# Minibinder mutations against a Sphingopyxis EthD domain-containing protein

The target is an EthD domain-containing protein from Sphingopyxis.

Target sequence: MTKHVFMIITEAPSPEEEEAFEAWYVGQHMPDVLAVPGFTAAQRYRLAPDPDLPGAPMRFLTIYEMECDDRTAVMAEVRRRAGTMQMPLFPGDRKSAPTTIFAEAVTDRLLAPTGE

Starting binder sequence: MSERLRRYLEERSPNLRLFFRRGARGGGPADYGAAFRPDKEDIELLKAYFSRRFTPEEKLRRFDEILERRRRQ

Backbone model:
Amino acid sequence: MTKHVFMIITEAPSPEEEEAFEAWYVGQHMPDVLAVPGFTAAQRYRLAPDPDLPGAPMRFLTIYEMECDDRTAVMAEVRRRAGTMQMPLFPGDRKSAPTTIFAEAVTDRLLAPTGE
Amino acid sequence: MSERLRRYLEERSPNLRLFFRRGARGGGPADYGAAFRPDKEDIELLKAYFSRRFTPEEKLRRFDEILERRRRQ
Repeated sequence: MTKHVFMIITEAPSPEEEEAFEAWYVGQHMPDVLAVPGFTAAQRYRLAPDPDLPGAPMRFLTIYEMECDDRTAVMAEVRRRAGTMQMPLFPGDRKSAPTTIFAEAVTDRLLAPTGE
Repeated sequence: MSERLRRYLEERSPNLRLFFRRGARGGGPADYGAAFRPDKEDIELLKAYFSRRFTPEEKLRRFDEILERRRRQ
């Protein structure tokens, strides 16, 4: 098995829905993705605002950690579950596809030394 | 238990019924034609529903508090 990350940038369908969207994302969606065999962990981040675009919608980055032999098969299962009772989606129109990035690890995790 | 909580909200809020039906394949044409436009209480209900902090019983109590507040306004 090899280690990978799947990164995705999202925003709520509207500013009024942001709190509900984030609650859904963290409370239901991330657990549903982690239930797909091949995922090992996830963390969600708020992107720093772009100072050149004040008033732009809040965007969030989610990094999913994966350990698998066939990343394409893992993502095919995610697509199969999405929109079913195994992985319900937040309703709403999206103006564009979210930004996604896949990467394969080329090192082990390197940790900062502890301050002993 | 999440199914009981979902059903509880669907029976008491048309907007949340629309929300849940549009999230999974199985809604009818009326569900897809209607815009989801949550008010403040709908947002609070969804935050409670998706919370990882609360037990199902605490969620039900929170739902009742929010719904009672809406009814009094």

All structures and binding outcomes here are computed predictions, not measurements.

## G23L

G23L is inferior by the score to the starting design, which serves as the first baseline. Gly23 ends the binder's second helix and forms a backbone hydrogen bond with the target's Leu89. The leucine variant cannot be placed reliably on the target, perhaps because a side chain obstructs this close approach of the backbones.

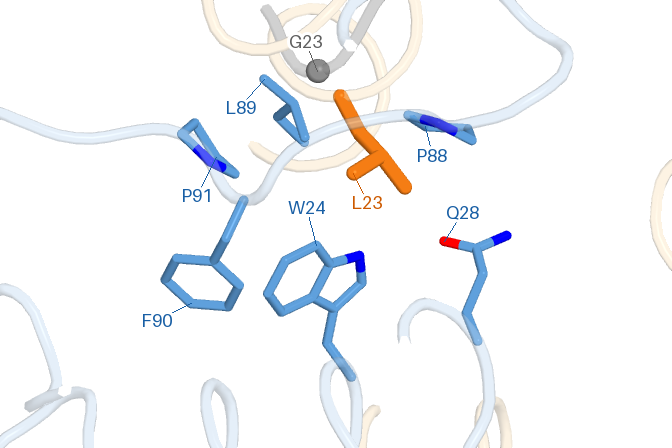
G23L near target Trp24 and Leu89, with the old residue in gray, the new one in orange and target residues in blue. Dashes in these pictures mark polar contacts in a single prediction; the description keeps to bonds found in a majority of the models.

## F50Q and R52E

Together, F50Q and R52E are far inferior by the score. In the baseline, Phe50 on the binder's third helix rests against target Ala23, Trp24 and Gln28, while loop residue Arg52 meets target Val26 and Gly27. The variant has no dependable binding mode, which could reflect the lost ring, the reversed charge or both.

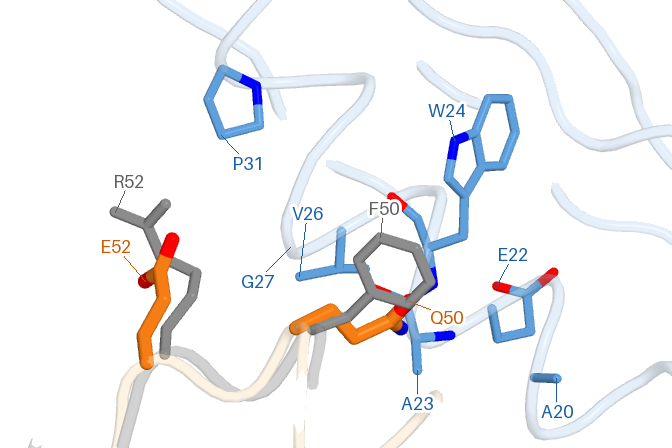
F50Q and R52E laid onto the baseline's pose, near target Ala23, Trp24, Val26 and Gly27.

## A24G and F50L

By the score, A24G with F50L is far inferior to the baseline. The binder gives up both the loop methyl group that touches target Met85 and the ring beside target Trp24, and its placement becomes uncertain. Leucine is hydrophobic but may be a poor substitute for a flat ring, although the pair leaves the cause open.

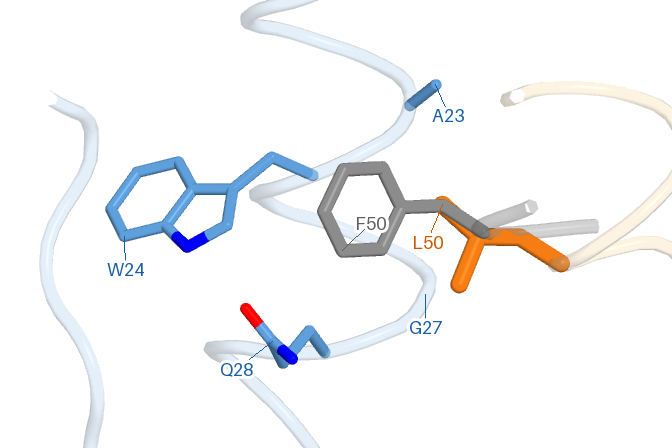
F50L beside target Ala23, Trp24, Gly27 and Gln28.

## F50H

F50H alone is far inferior by the score. Histidine keeps a ring at this position, yet no convincing complex emerges. The target patch around Ala23 and Trp24 seems to need the larger, less polar surface of phenylalanine.

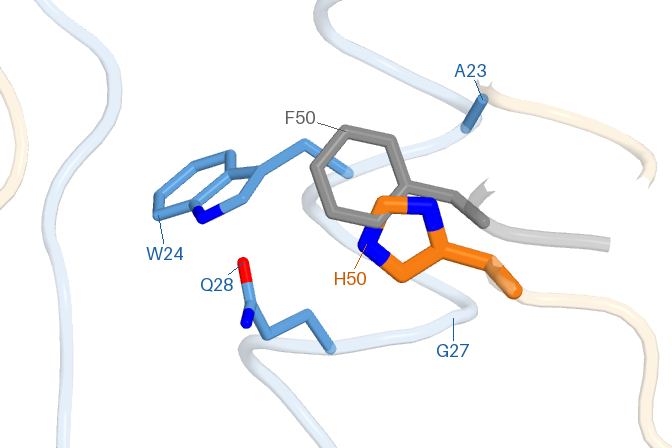
F50H beside target Ala23, Trp24, Gly27 and Gln28.

## A24G

On its own, A24G is inferior by the score. No trustworthy pose results, possibly because glycine removes the side chain against target Met85 and loosens the binder's loop. The drop is smaller than with A24G and F50L together, suggesting that F50L does harm of its own.

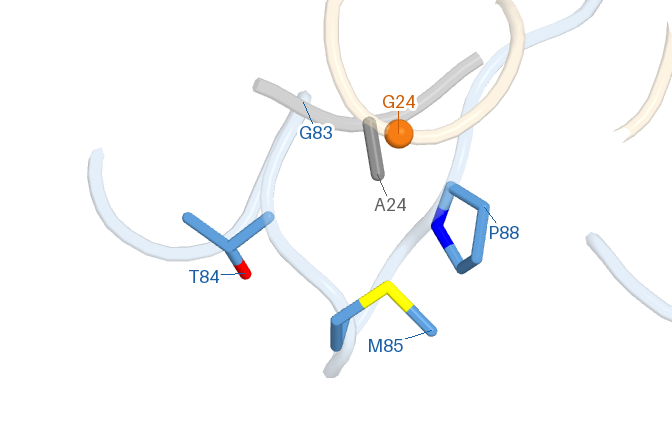
A24G next to target Gly83, Thr84, Met85 and Pro88.

## G23H

The G23H variant is far inferior by the score. Where glycine bonds to the backbone of target Leu89, histidine leaves the binder without a well-defined position. Since polar and hydrophobic replacements both fare poorly, bulk is the likely problem.

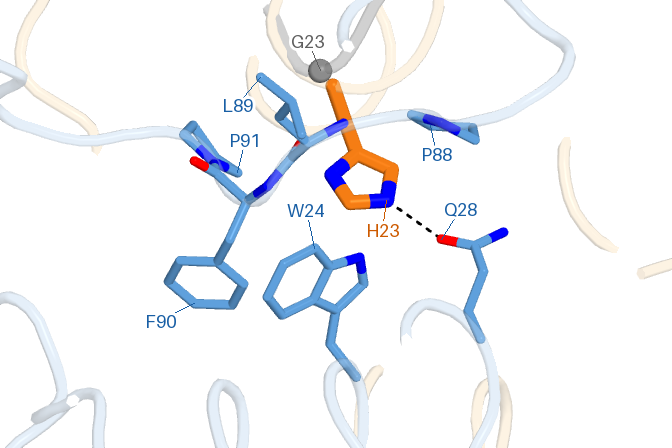
G23H among target Trp24, Gln28, Leu89 and Pro91.

## R25E and F36Y

R25E with F36Y is about level with the baseline by the score and is not kept. Binder loop residue Arg25 hydrogen-bonds to the backbone of target Ala82 and Gly83 and lies against Gly83, which Glu25 only grazes. Tyr36, also in a loop, loses most of Phe36's contact with target Glu17. Binder Ile43 gains contact with target Glu16, which may compensate, or the lost contacts may matter little.

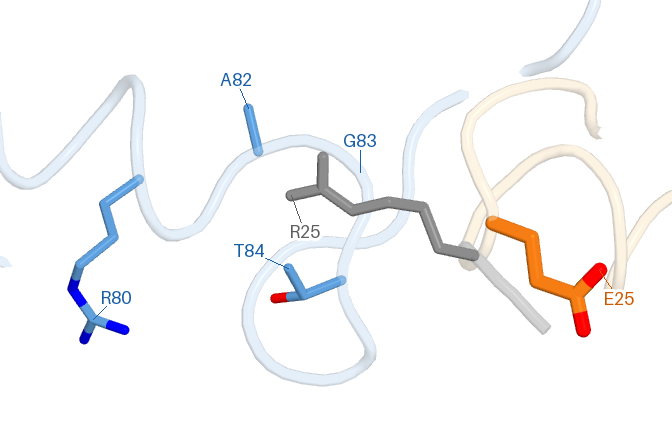
R25E near target Arg80, Ala82, Gly83 and Thr84.

## R6L

R6L leaves the score essentially unchanged, and the starting design remains the baseline. Arg6, on the binder's first helix, just brushes target Met85, and Leu6 makes no lasting contact. The position appears peripheral.

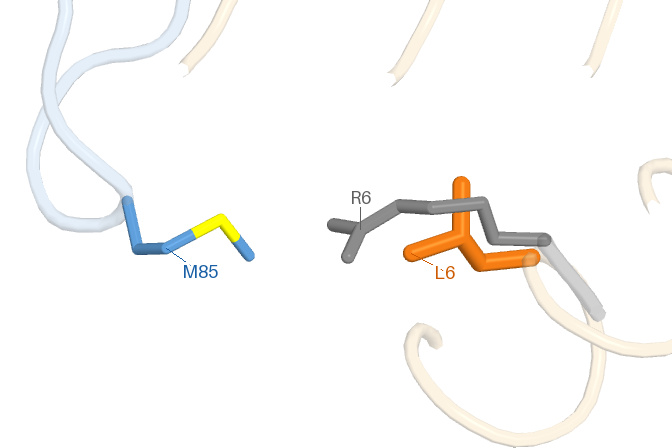
R6L with target Met85.

## N15L and R52G

Combining N15L and R52G gives a variant far inferior by the score. Asn15, on the binder's second helix, has no consistent target contact, whereas Arg52 lies against target Val26 and Gly27. The variant cannot be positioned with confidence. Losing the arginine is the more obvious explanation, but an effect of N15L on the fold cannot be excluded.

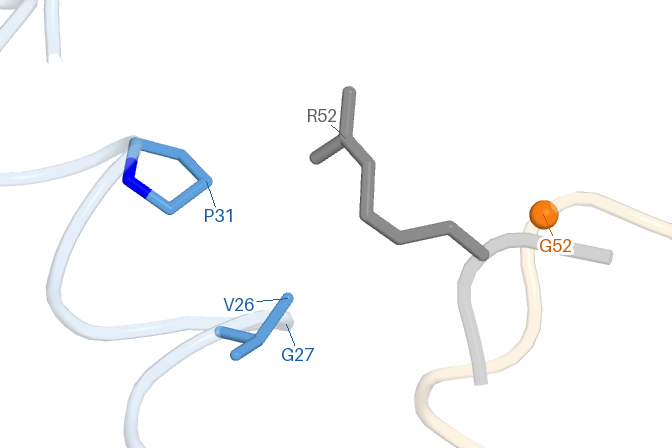
R52G beside target Val26, Gly27 and Pro31.

## L46E

L46E is far inferior to the baseline by the score. Leu46, on the binder's third helix, sits against target Ala20, and with glutamate no reliable complex is predicted. Burying a charge against this nonpolar spot is probably costly.

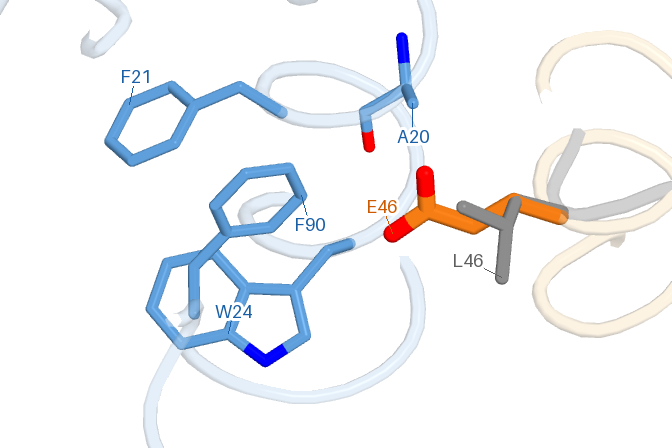
L46E laid onto the baseline's pose, near target Ala20, Phe21, Trp24 and Phe90.

## A24I and L46I

A24I with L46I is superior by the score and becomes the baseline. Binder Ala24 touches only target Met85, while Ile24 spreads across Thr84, Met85 and Pro88. Ile46 keeps leucine's contact with target Ala20. Elsewhere, binder Phe36 reaches target Pro91, and binder Ile43 reaches target Glu17. Fuller hydrophobic coverage of the target loop is a plausible cause, though neither mutation is tested alone.

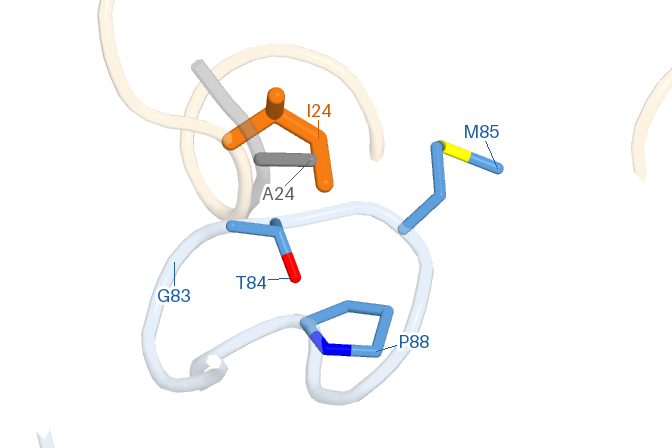
A24I next to target Gly83, Thr84, Met85 and Pro88.

## I24H and K47I

Against the new baseline, I24H with K47I is inferior by the score. Binder His24 retains target Thr84 and Met85 but misses Pro88. On the third helix, Lys47 touches target Glu19 and Ala23 and forms a salt bridge with Glu19; Ile47 touches Glu19 and Ala20 but cannot pair charges. Binder Ile43 also loses target Ala20. Any of these losses could contribute.

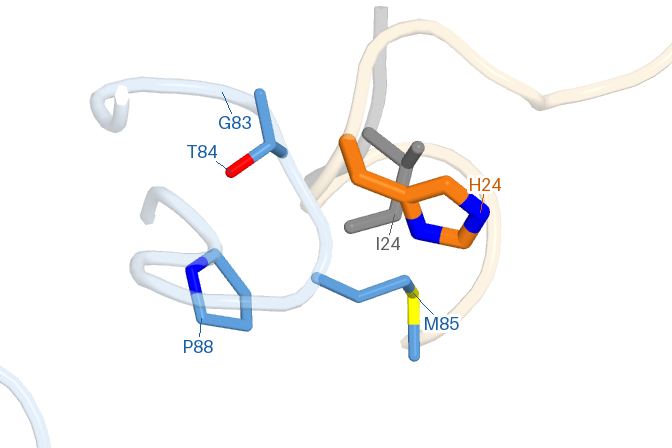
I24H next to target Gly83, Thr84, Met85 and Pro88.

## I43H

By the score, I43H is inferior. Ile43, on the binder's third helix, contacts target Glu17 and Ala20. His43 keeps Glu17 and trades Ala20 for Glu16, hydrogen-bonding to its backbone. Binder Phe36 and Pro38 also part from target Pro91 and Glu17, respectively. The new bond apparently does not repay the lost packing.

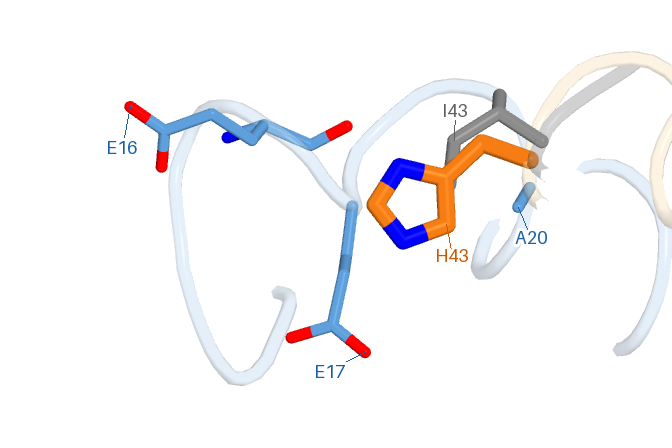
I43H facing target Glu16, Glu17 and Ala20.

## P38N and F50M

The pair P38N and F50M is far inferior by the score. It replaces the binder's loop proline against target Glu17 and its ring against target Ala23, Trp24 and Gln28, leaving no credible pose. The result fits the other Phe50 replacements, though a more flexible loop may share the blame.

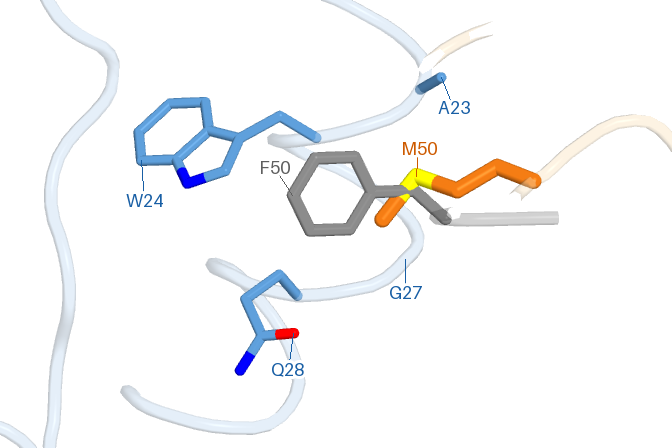
F50M beside target Ala23, Trp24, Gly27 and Gln28.

## G23W and I46L

G23W with the reversion I46L is far inferior by the score. Binder Trp23 touches target Trp24, Gln28, Pro88, Leu89 and Pro91, but the backbone hydrogen bond to Leu89 disappears. Binder Ile24, Arg25 and Phe36 lose their packing against target Pro88, Gly83 and Pro91, respectively, while Leu46 still meets target Ala20. Tryptophan probably wedges the surfaces apart, although the reversion may also contribute.

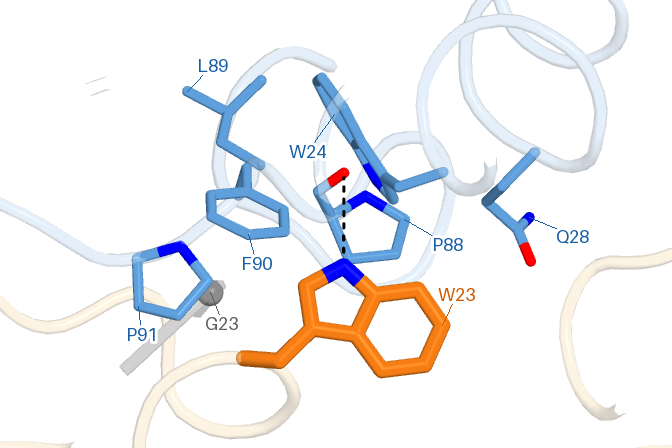
G23W among target Trp24, Gln28, Pro88, Leu89 and Pro91.

## I43L

I43L is superior by the score and is carried forward. Binder Leu43 keeps target Glu17 and Ala20 and adds Glu16. Branching farther from the backbone may let leucine reach the nonpolar stems of both glutamates without giving up Ala20, as histidine does.

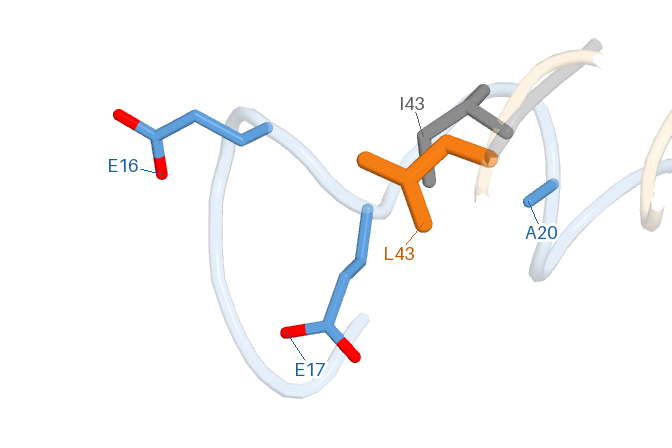
I43L facing target Glu16, Glu17 and Ala20.

## The design with A24I, I43L and L46I

The best design overall carries A24I, I43L and L46I. It is far superior to the start by the score, and its interface is predicted with confidence.

Final binder sequence: MSERLRRYLEERSPNLRLFFRRGIRGGGPADYGAAFRPDKEDLELIKAYFSRRFTPEEKLRRFDEILERRRRQ

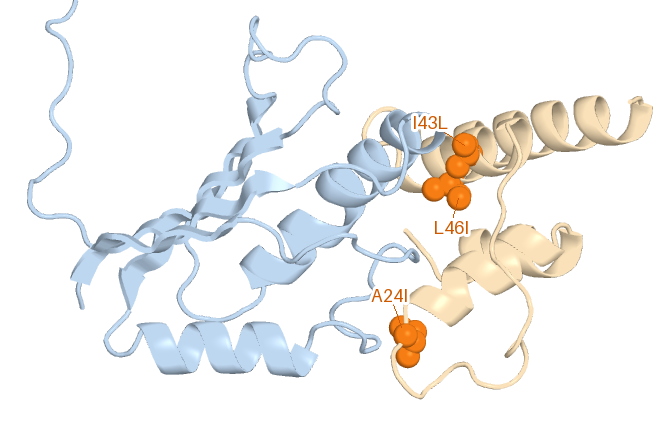
The final complex, with the target in pale blue, the binder in pale orange and the A24I, I43L and L46I side chains as orange spheres.

## What this target wants from a binder

Along the target loop from Ala82 to Pro91, the predictions favor glycine at binder position 23, preserving the backbone bond to Leu89, followed by a sizeable hydrophobic residue such as Ile24, whose gain is seen only alongside Ile46. Binder Phe19 lies against target Phe90 and Pro91, and binder Arg22 against Pro91, but neither is varied. Binder Arg25 bonds to this loop yet appears replaceable.

Against the target's helical face, the predictions favor nonpolar side chains on the binder's third helix: Leu43 and Ile46 around target Ala20, and especially Phe50 against target Ala23, Trp24 and Gln28. They also support keeping binder Lys47 for its salt bridge to target Glu19, along with binder Pro38 and Arg52, although these are changed only in paired mutations.

The predictions disfavor bulk at binder position 23, glycine at 24, histidine at 43, a negative charge at 46 and every tested replacement of Phe50. Added contacts appear to help when the existing packing and the backbone bond to target Leu89 survive.